# Minibinder variants against the PRC barrel domain of RimM

The target is the PRC barrel domain of ribosome maturation factor RimM from Lawsonia intracellularis.

Target sequence: SNESYLCDLLGFSVVLDNTDEVIGKLEYVSFPGGQELWSIITPEGKEVLLPAIPEFVLEVDTNAQLIRINPPKGL

Starting binder sequence: MSYSFTFHIPVRQGDNEFEYNLFFRSDRAEDPVENNRDFIQAVAEDQARRRGLRADNLEVVAELKRQEALN

The two are predicted to dock like this:
Amino acid sequence: SNESYLCDLLGFSVVLDNTDEVIGKLEYVSFPGGQELWSIITPEGKEVLLPAIPEFVLEVDTNAQLIRINPPKGL
Amino acid sequence: MSYSFTFHIPVRQGDNEFEYNLFFRSDRAEDPVENNRDFIQAVAEDQARRRGLRADNLEVVAELKRQEALN
């Protein structure tokens, strides 16, 4: 199920698509207002909440344990 | 045309305080906080629950940090 798959993604490294810069790790997934929302924790310990939509989440690589994202510039 | 926003969202509930950054996509550029108030509130309630707090009496101030057009 989607819940089982999403639980397997926790702890994956979240990287920027163009640079492979590590943003942080996926800590939690929730569905406020019906929107799948990812909580990413940065190395500095800050929380970033990102909708899991195709415009933002480009690739999930389970072999490398990486999630590739394209968020607004200046993240 | 769609837009992405980054909001900084401090939340207060009496003596409890927390904050996070929230990314959001919309097809509208104007009044992003007001046009998305219901979603912003739903996220704040979920975040309070994750912290073991009641999801009421939340003072939520959304501050627009960035707005960019998505290609």

All structures and effects on binding described here are computational predictions, not measurements.

## Step 1: Y to F at position 20

With Y to F at position 20, binding is expected to stay level with the starting design, which remains the baseline. On the binder's second strand, either ring lies against target E47 and L49, so the tyrosine hydroxyl appears to add little.

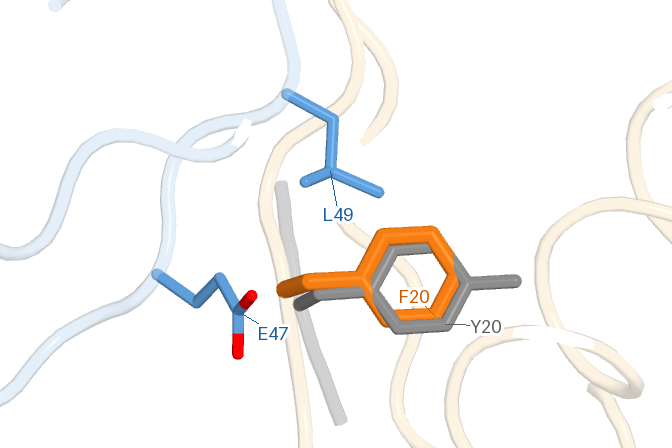
Y to F at position 20 beside target E47 and L49, with the old side chain gray, the new one orange and target residues blue. The close-ups each come from a single predicted structure, whose polar contacts are dashed; some don't hold up in repeat predictions, and the text doesn't count them.

## Step 2: Y to D at position 20 and E to S at position 68

In the modelled complex, the variant with Y to D at position 20 and E to S at position 68 binds less favorably than the baseline and is dropped. Binder D20 still touches target L49 but puts a negative charge near target E47, while S68, on the fourth strand, loses hold of target P72 and K73. Binder N21 also loses its backbone hydrogen bond to target E47, and binder S4 leaves target F56. Charge repulsion is a plausible cause, although neither replacement is tested alone.

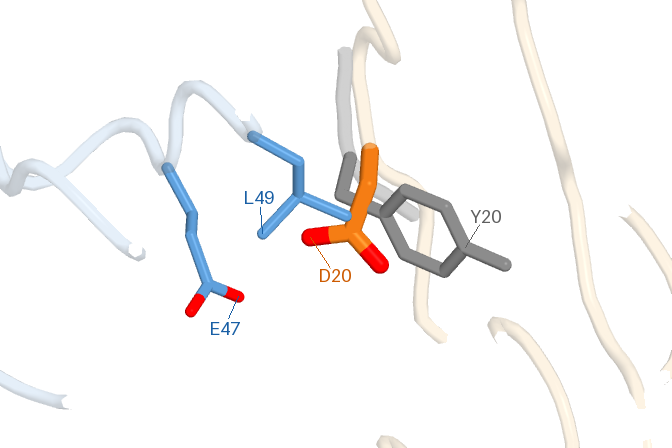
Y to D at position 20, with target E47 and L49.

## Step 3: S to A at position 4 and F to G at position 24

The variant with S to A at position 4 and F to G at position 24 is predicted to bind more strongly and becomes the baseline. On the first strand, binder A4 meets target F56 and P72 as serine did, while position 24 only grazes target P51 and F56 before and after. Binder D46 gains contact with target P32. Alanine may suit its nonpolar neighbors better, or removing the ring may ease the fit, but the effects cannot be separated.

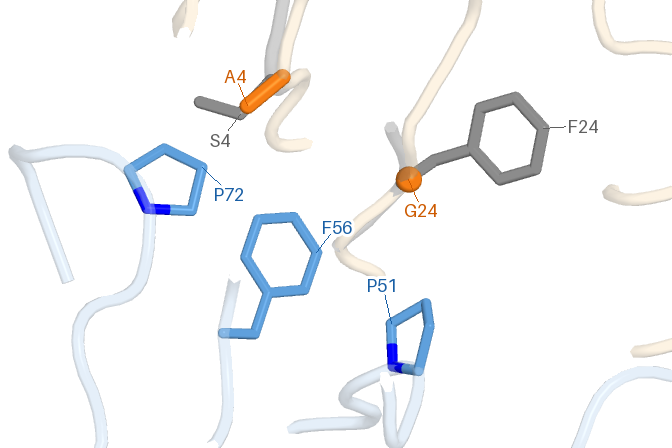
S to A at position 4 and F to G at position 24, with target P51, F56 and P72.

## Step 4: E to I at position 68

With E to I at position 68 included, the binder is expected to track the baseline closely, and E68 is retained. Isoleucine stays against target P72 but gives up the hydrogen bond to the backbone of target K73, suggesting that this bond is dispensable.

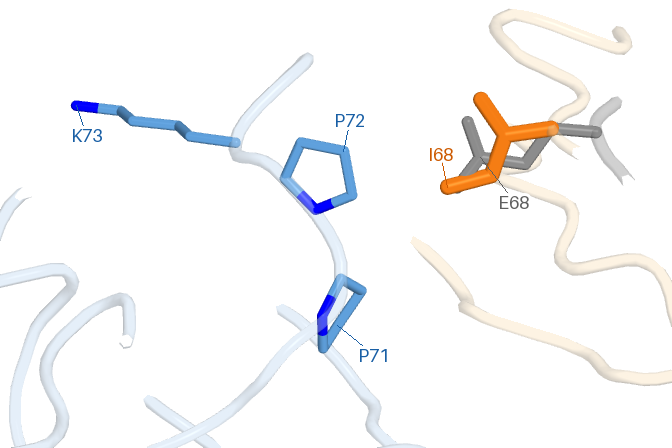
E to I at position 68, with target P71, P72 and K73.

## Step 5: L to F at position 22 and G to Y at position 24

Once L to F at position 22 and G to Y at position 24 are introduced, binding is expected to decrease, so the baseline stands. Both second-strand positions keep their target neighbors: F22 rests on L37 and L49, and Y24 only skims P51 and F56. Binder A42, however, loses target P32. The added bulk may displace the binder's helix, though either replacement could be responsible.

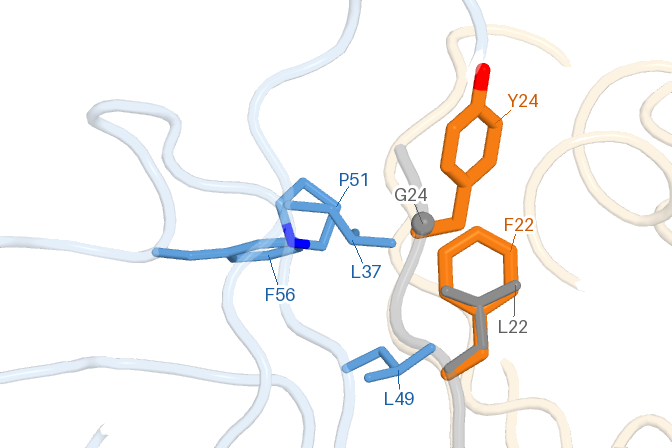
L to F at position 22 and G to Y at position 24, with target L37, L49, P51 and F56.

## Step 6: N to T at position 21

In the computed complex, the variant with N to T at position 21 binds more favorably than the baseline and is carried forward. Threonine preserves the backbone hydrogen bonds that pair the binder's second strand with target E47 and L49, and adds contact with target V48. Its branched side chain favors strand geometry and offers a methyl group, either of which may explain the gain.

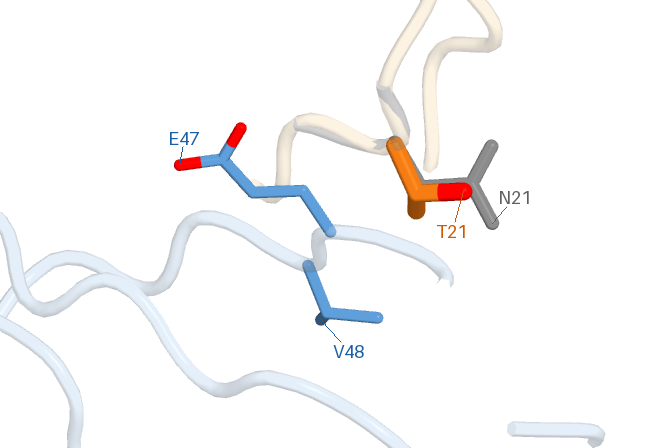
N to T at position 21, with target E47 and V48.

## Step 7: V to I at position 61

The variant with V to I at position 61 is predicted to bind on par with the baseline and is not adopted. Neither side chain at this third-strand position engages the target consistently, so the extra carbon probably has nothing to offer the interface.

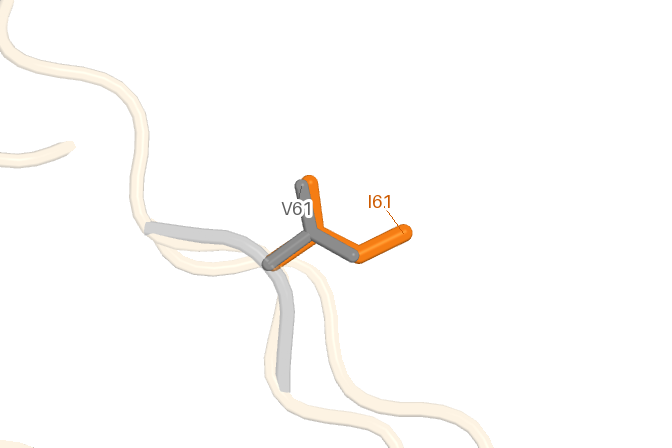
V to I at position 61, with no target residue near enough to be drawn.

## Step 8: E to T at position 68

With E to T at position 68 in place, the binder is expected to match the baseline, which is unchanged. Threonine gives up both the contact with target P72 and the hydrogen bond to target K73. Tolerance of this loss points toward D20 as the likelier problem in step 2.

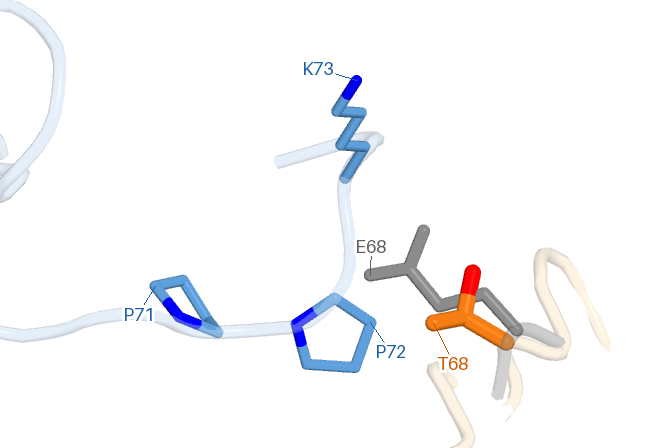
E to T at position 68, with target P71, P72 and K73.

## Step 9: F to I at position 5

After F to I at position 5, binding is expected to stay level with the baseline, and F5 is kept. This first-strand phenylalanine only brushes target P72, and isoleucine makes no lasting contact, so there is apparently little to lose.

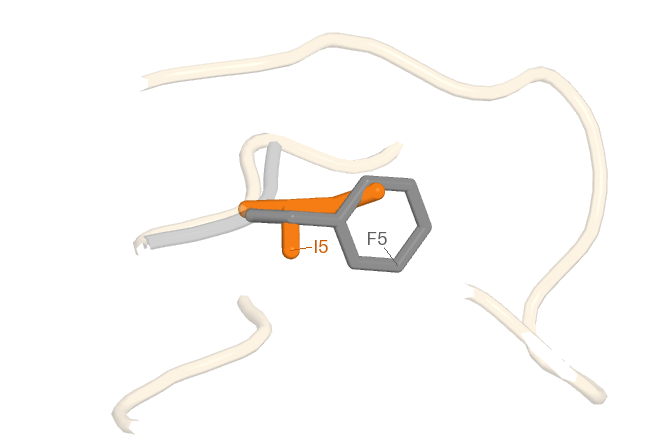
F to I at position 5, with no target residue near enough to be drawn.

## Step 10: L to Y at position 22

As modelled, the variant with L to Y at position 22 binds less favorably than the baseline and is set aside. Tyrosine keeps target L37 and forms a hydrogen bond to target Q35, but loses target L49. Binder Q47 also gains a hydrogen bond to target E47. The new polar contacts seem not to compensate for a poorer fit. Together with step 5, this suggests that the site suits leucine better than an aromatic ring.

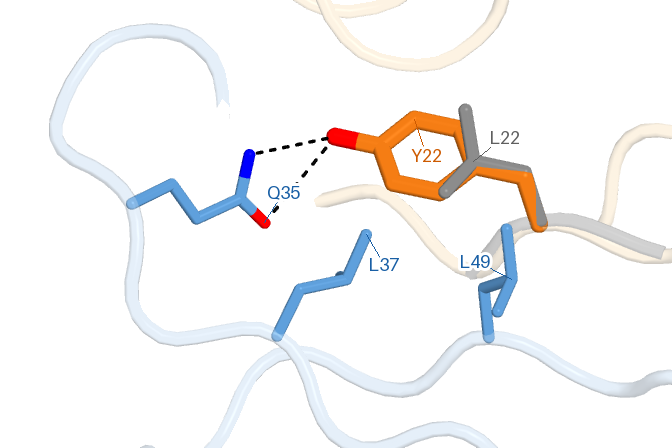
L to Y at position 22, with target Q35, L37 and L49.

## Step 11: D to L at position 46

The variant with D to L at position 46 is predicted to bind about as well as the baseline, so D46 stays. This helix position trades a hydrogen bond to target S30 for packing against target S30 and P32. Binder Q47 and R50 lose their hydrogen bonds to target Y28 and engage target E47, by a hydrogen bond and a salt bridge respectively, while binder A42 leaves target P32. The gains and losses may roughly cancel.

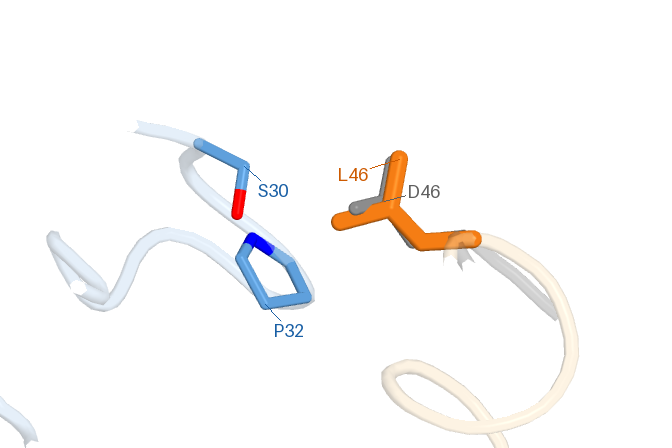
D to L at position 46, with target S30 and P32.

## Step 12: E to N at position 68

Carrying E to N at position 68, the binder is expected to stay close to the baseline, and the replacement is not kept. Asparagine touches target P72 without the hydrogen bond to target K73. As with isoleucine and threonine, removing the negative charge here has no evident cost.

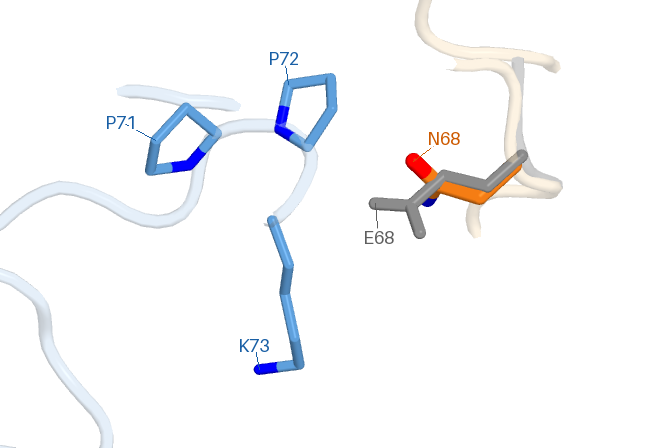
E to N at position 68, with target P71, P72 and K73.

## Step 13: V to I at position 43 and R to L at position 50

Once V to I at position 43 and R to L at position 50 are combined, binding is expected to fall far below the baseline, and both are discarded. On the binder's helix, I43 still meets target P32 and L37, while L50 touches target Y28 but cannot form arginine's hydrogen bond to it. Binder L22 loses target L37, and binder A42 loses target P32. Crowding by isoleucine or loss of the arginine could each unseat the helix, and this step does not distinguish them.

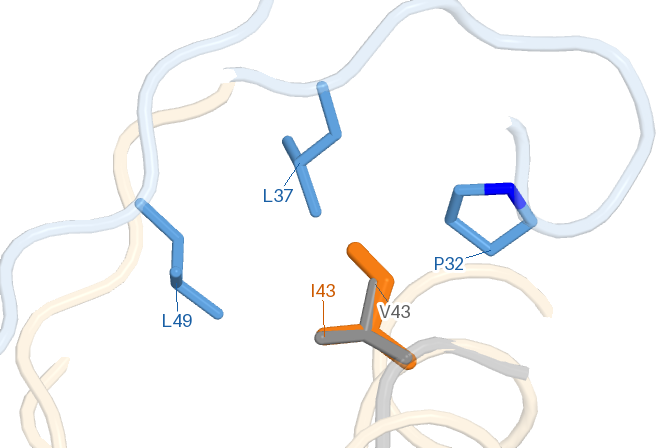
V to I at position 43, with target P32, L37 and L49.

## Step 14: F to R at position 23

In the predicted complex, the variant with F to R at position 23 binds far less favorably than the baseline and is rejected. On the second strand, F23 sits among target V48, L50, P71, P72 and L75 and pairs its backbone with target L49. Arginine forms a hydrogen bond to the backbone of target G74 but loses V48, P71 and that pairing.

Nearby, binder Y20 and T21 lose their contacts with target E47, and T21 also leaves target V48. New contacts from binder F39 to target P51 and from binder R50 to target E47 do not rescue the variant. A charge in this hydrophobic pocket probably disrupts the adjoining strand pairing.

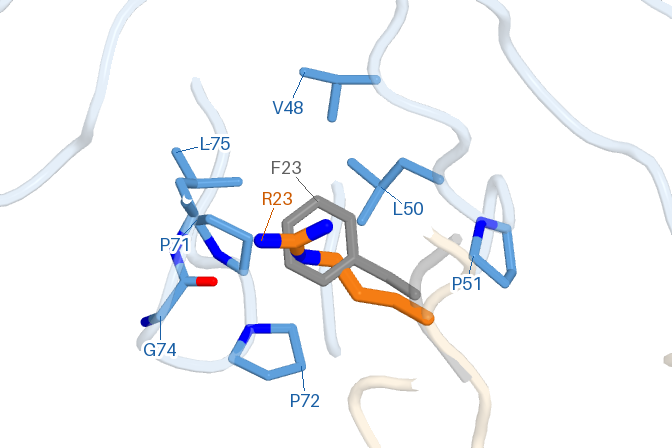
F to R at position 23, with target V48, L50, P51, P71, P72, G74 and L75.

## Step 15: R to A at position 66

The variant with R to A at position 66 is predicted to show stronger binding and becomes the baseline. On the fourth strand, alanine still touches target K73 but lacks arginine's hydrogen bond to its backbone. Binder T6 now bonds to that backbone and contacts target G74, while binder T21 reaches target L75. Removing a long, positive side chain beside a lysine may let this target loop settle closer.

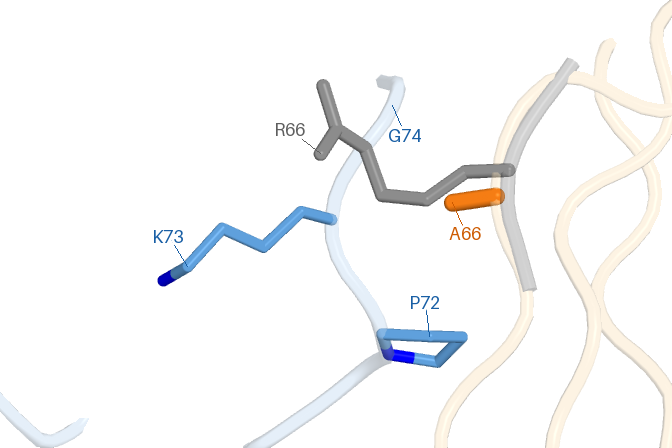
R to A at position 66, with target P72, K73 and G74.

## Step 16: F to D at position 39

With F to D at position 39 included, the binder is expected to keep pace with the baseline, and F39 remains. This helix position loses its contact with target Q35, and binder D46 loses its hydrogen bond to target S30. Neither interaction appears essential.

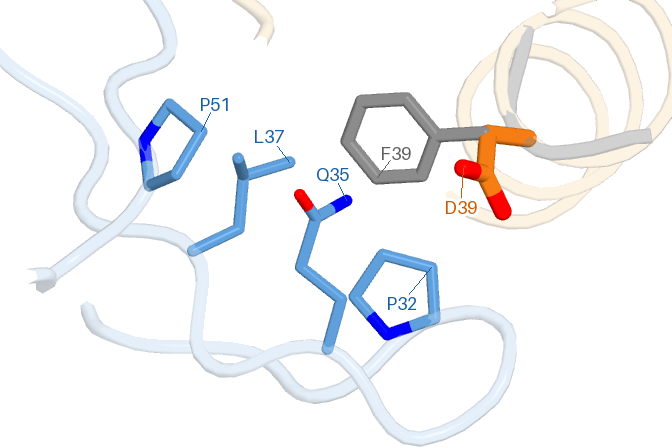
F to D at position 39, with target P32, Q35, L37 and P51.

## The combined replacements

The best design carries S to A at position 4, N to T at position 21, F to G at position 24 and R to A at position 66. It is predicted to bind far better than the starting design, and its interface is modelled with confidence.

Final binder sequence: MSYAFTFHIPVRQGDNEFEYTLFGRSDRAEDPVENNRDFIQAVAEDQARRRGLRADNLEVVAELKAQEALN

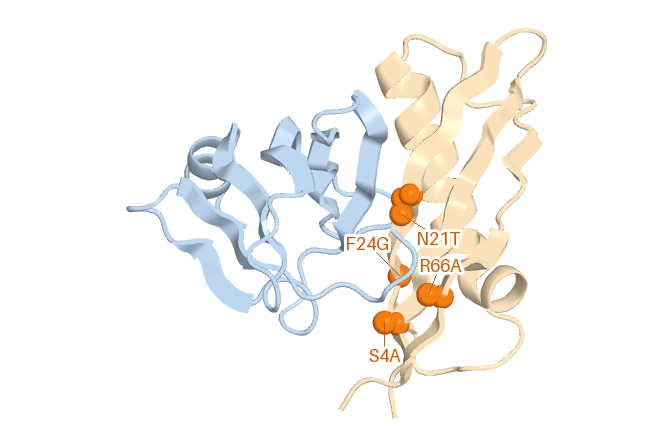
The whole final complex, with the target pale blue, the binder pale orange and side chains that differ from the start as orange spheres.

The predictions favor a binder strand that pairs its backbone with target E47 and L49. Along it, they favor an aromatic ring at position 20, threonine at 21, leucine at 22 against target L37 and L49, and phenylalanine at 23 in the hydrophobic pocket. Small side chains do well nearby: alanine at 66 beside target K73, and alanine at 4 with glycine at 24, supported only as a pair. On the helix, V43 and R50 are best kept together, facing target P32, L37 and Y28.

Binder positions 5, 39, 46, 61 and 68 tolerate the single replacements tried, without predicted gain. The predictions argue against arginine at 23, aromatic bulk at 22 and, less certainly, a negative charge at 20 beside target E47.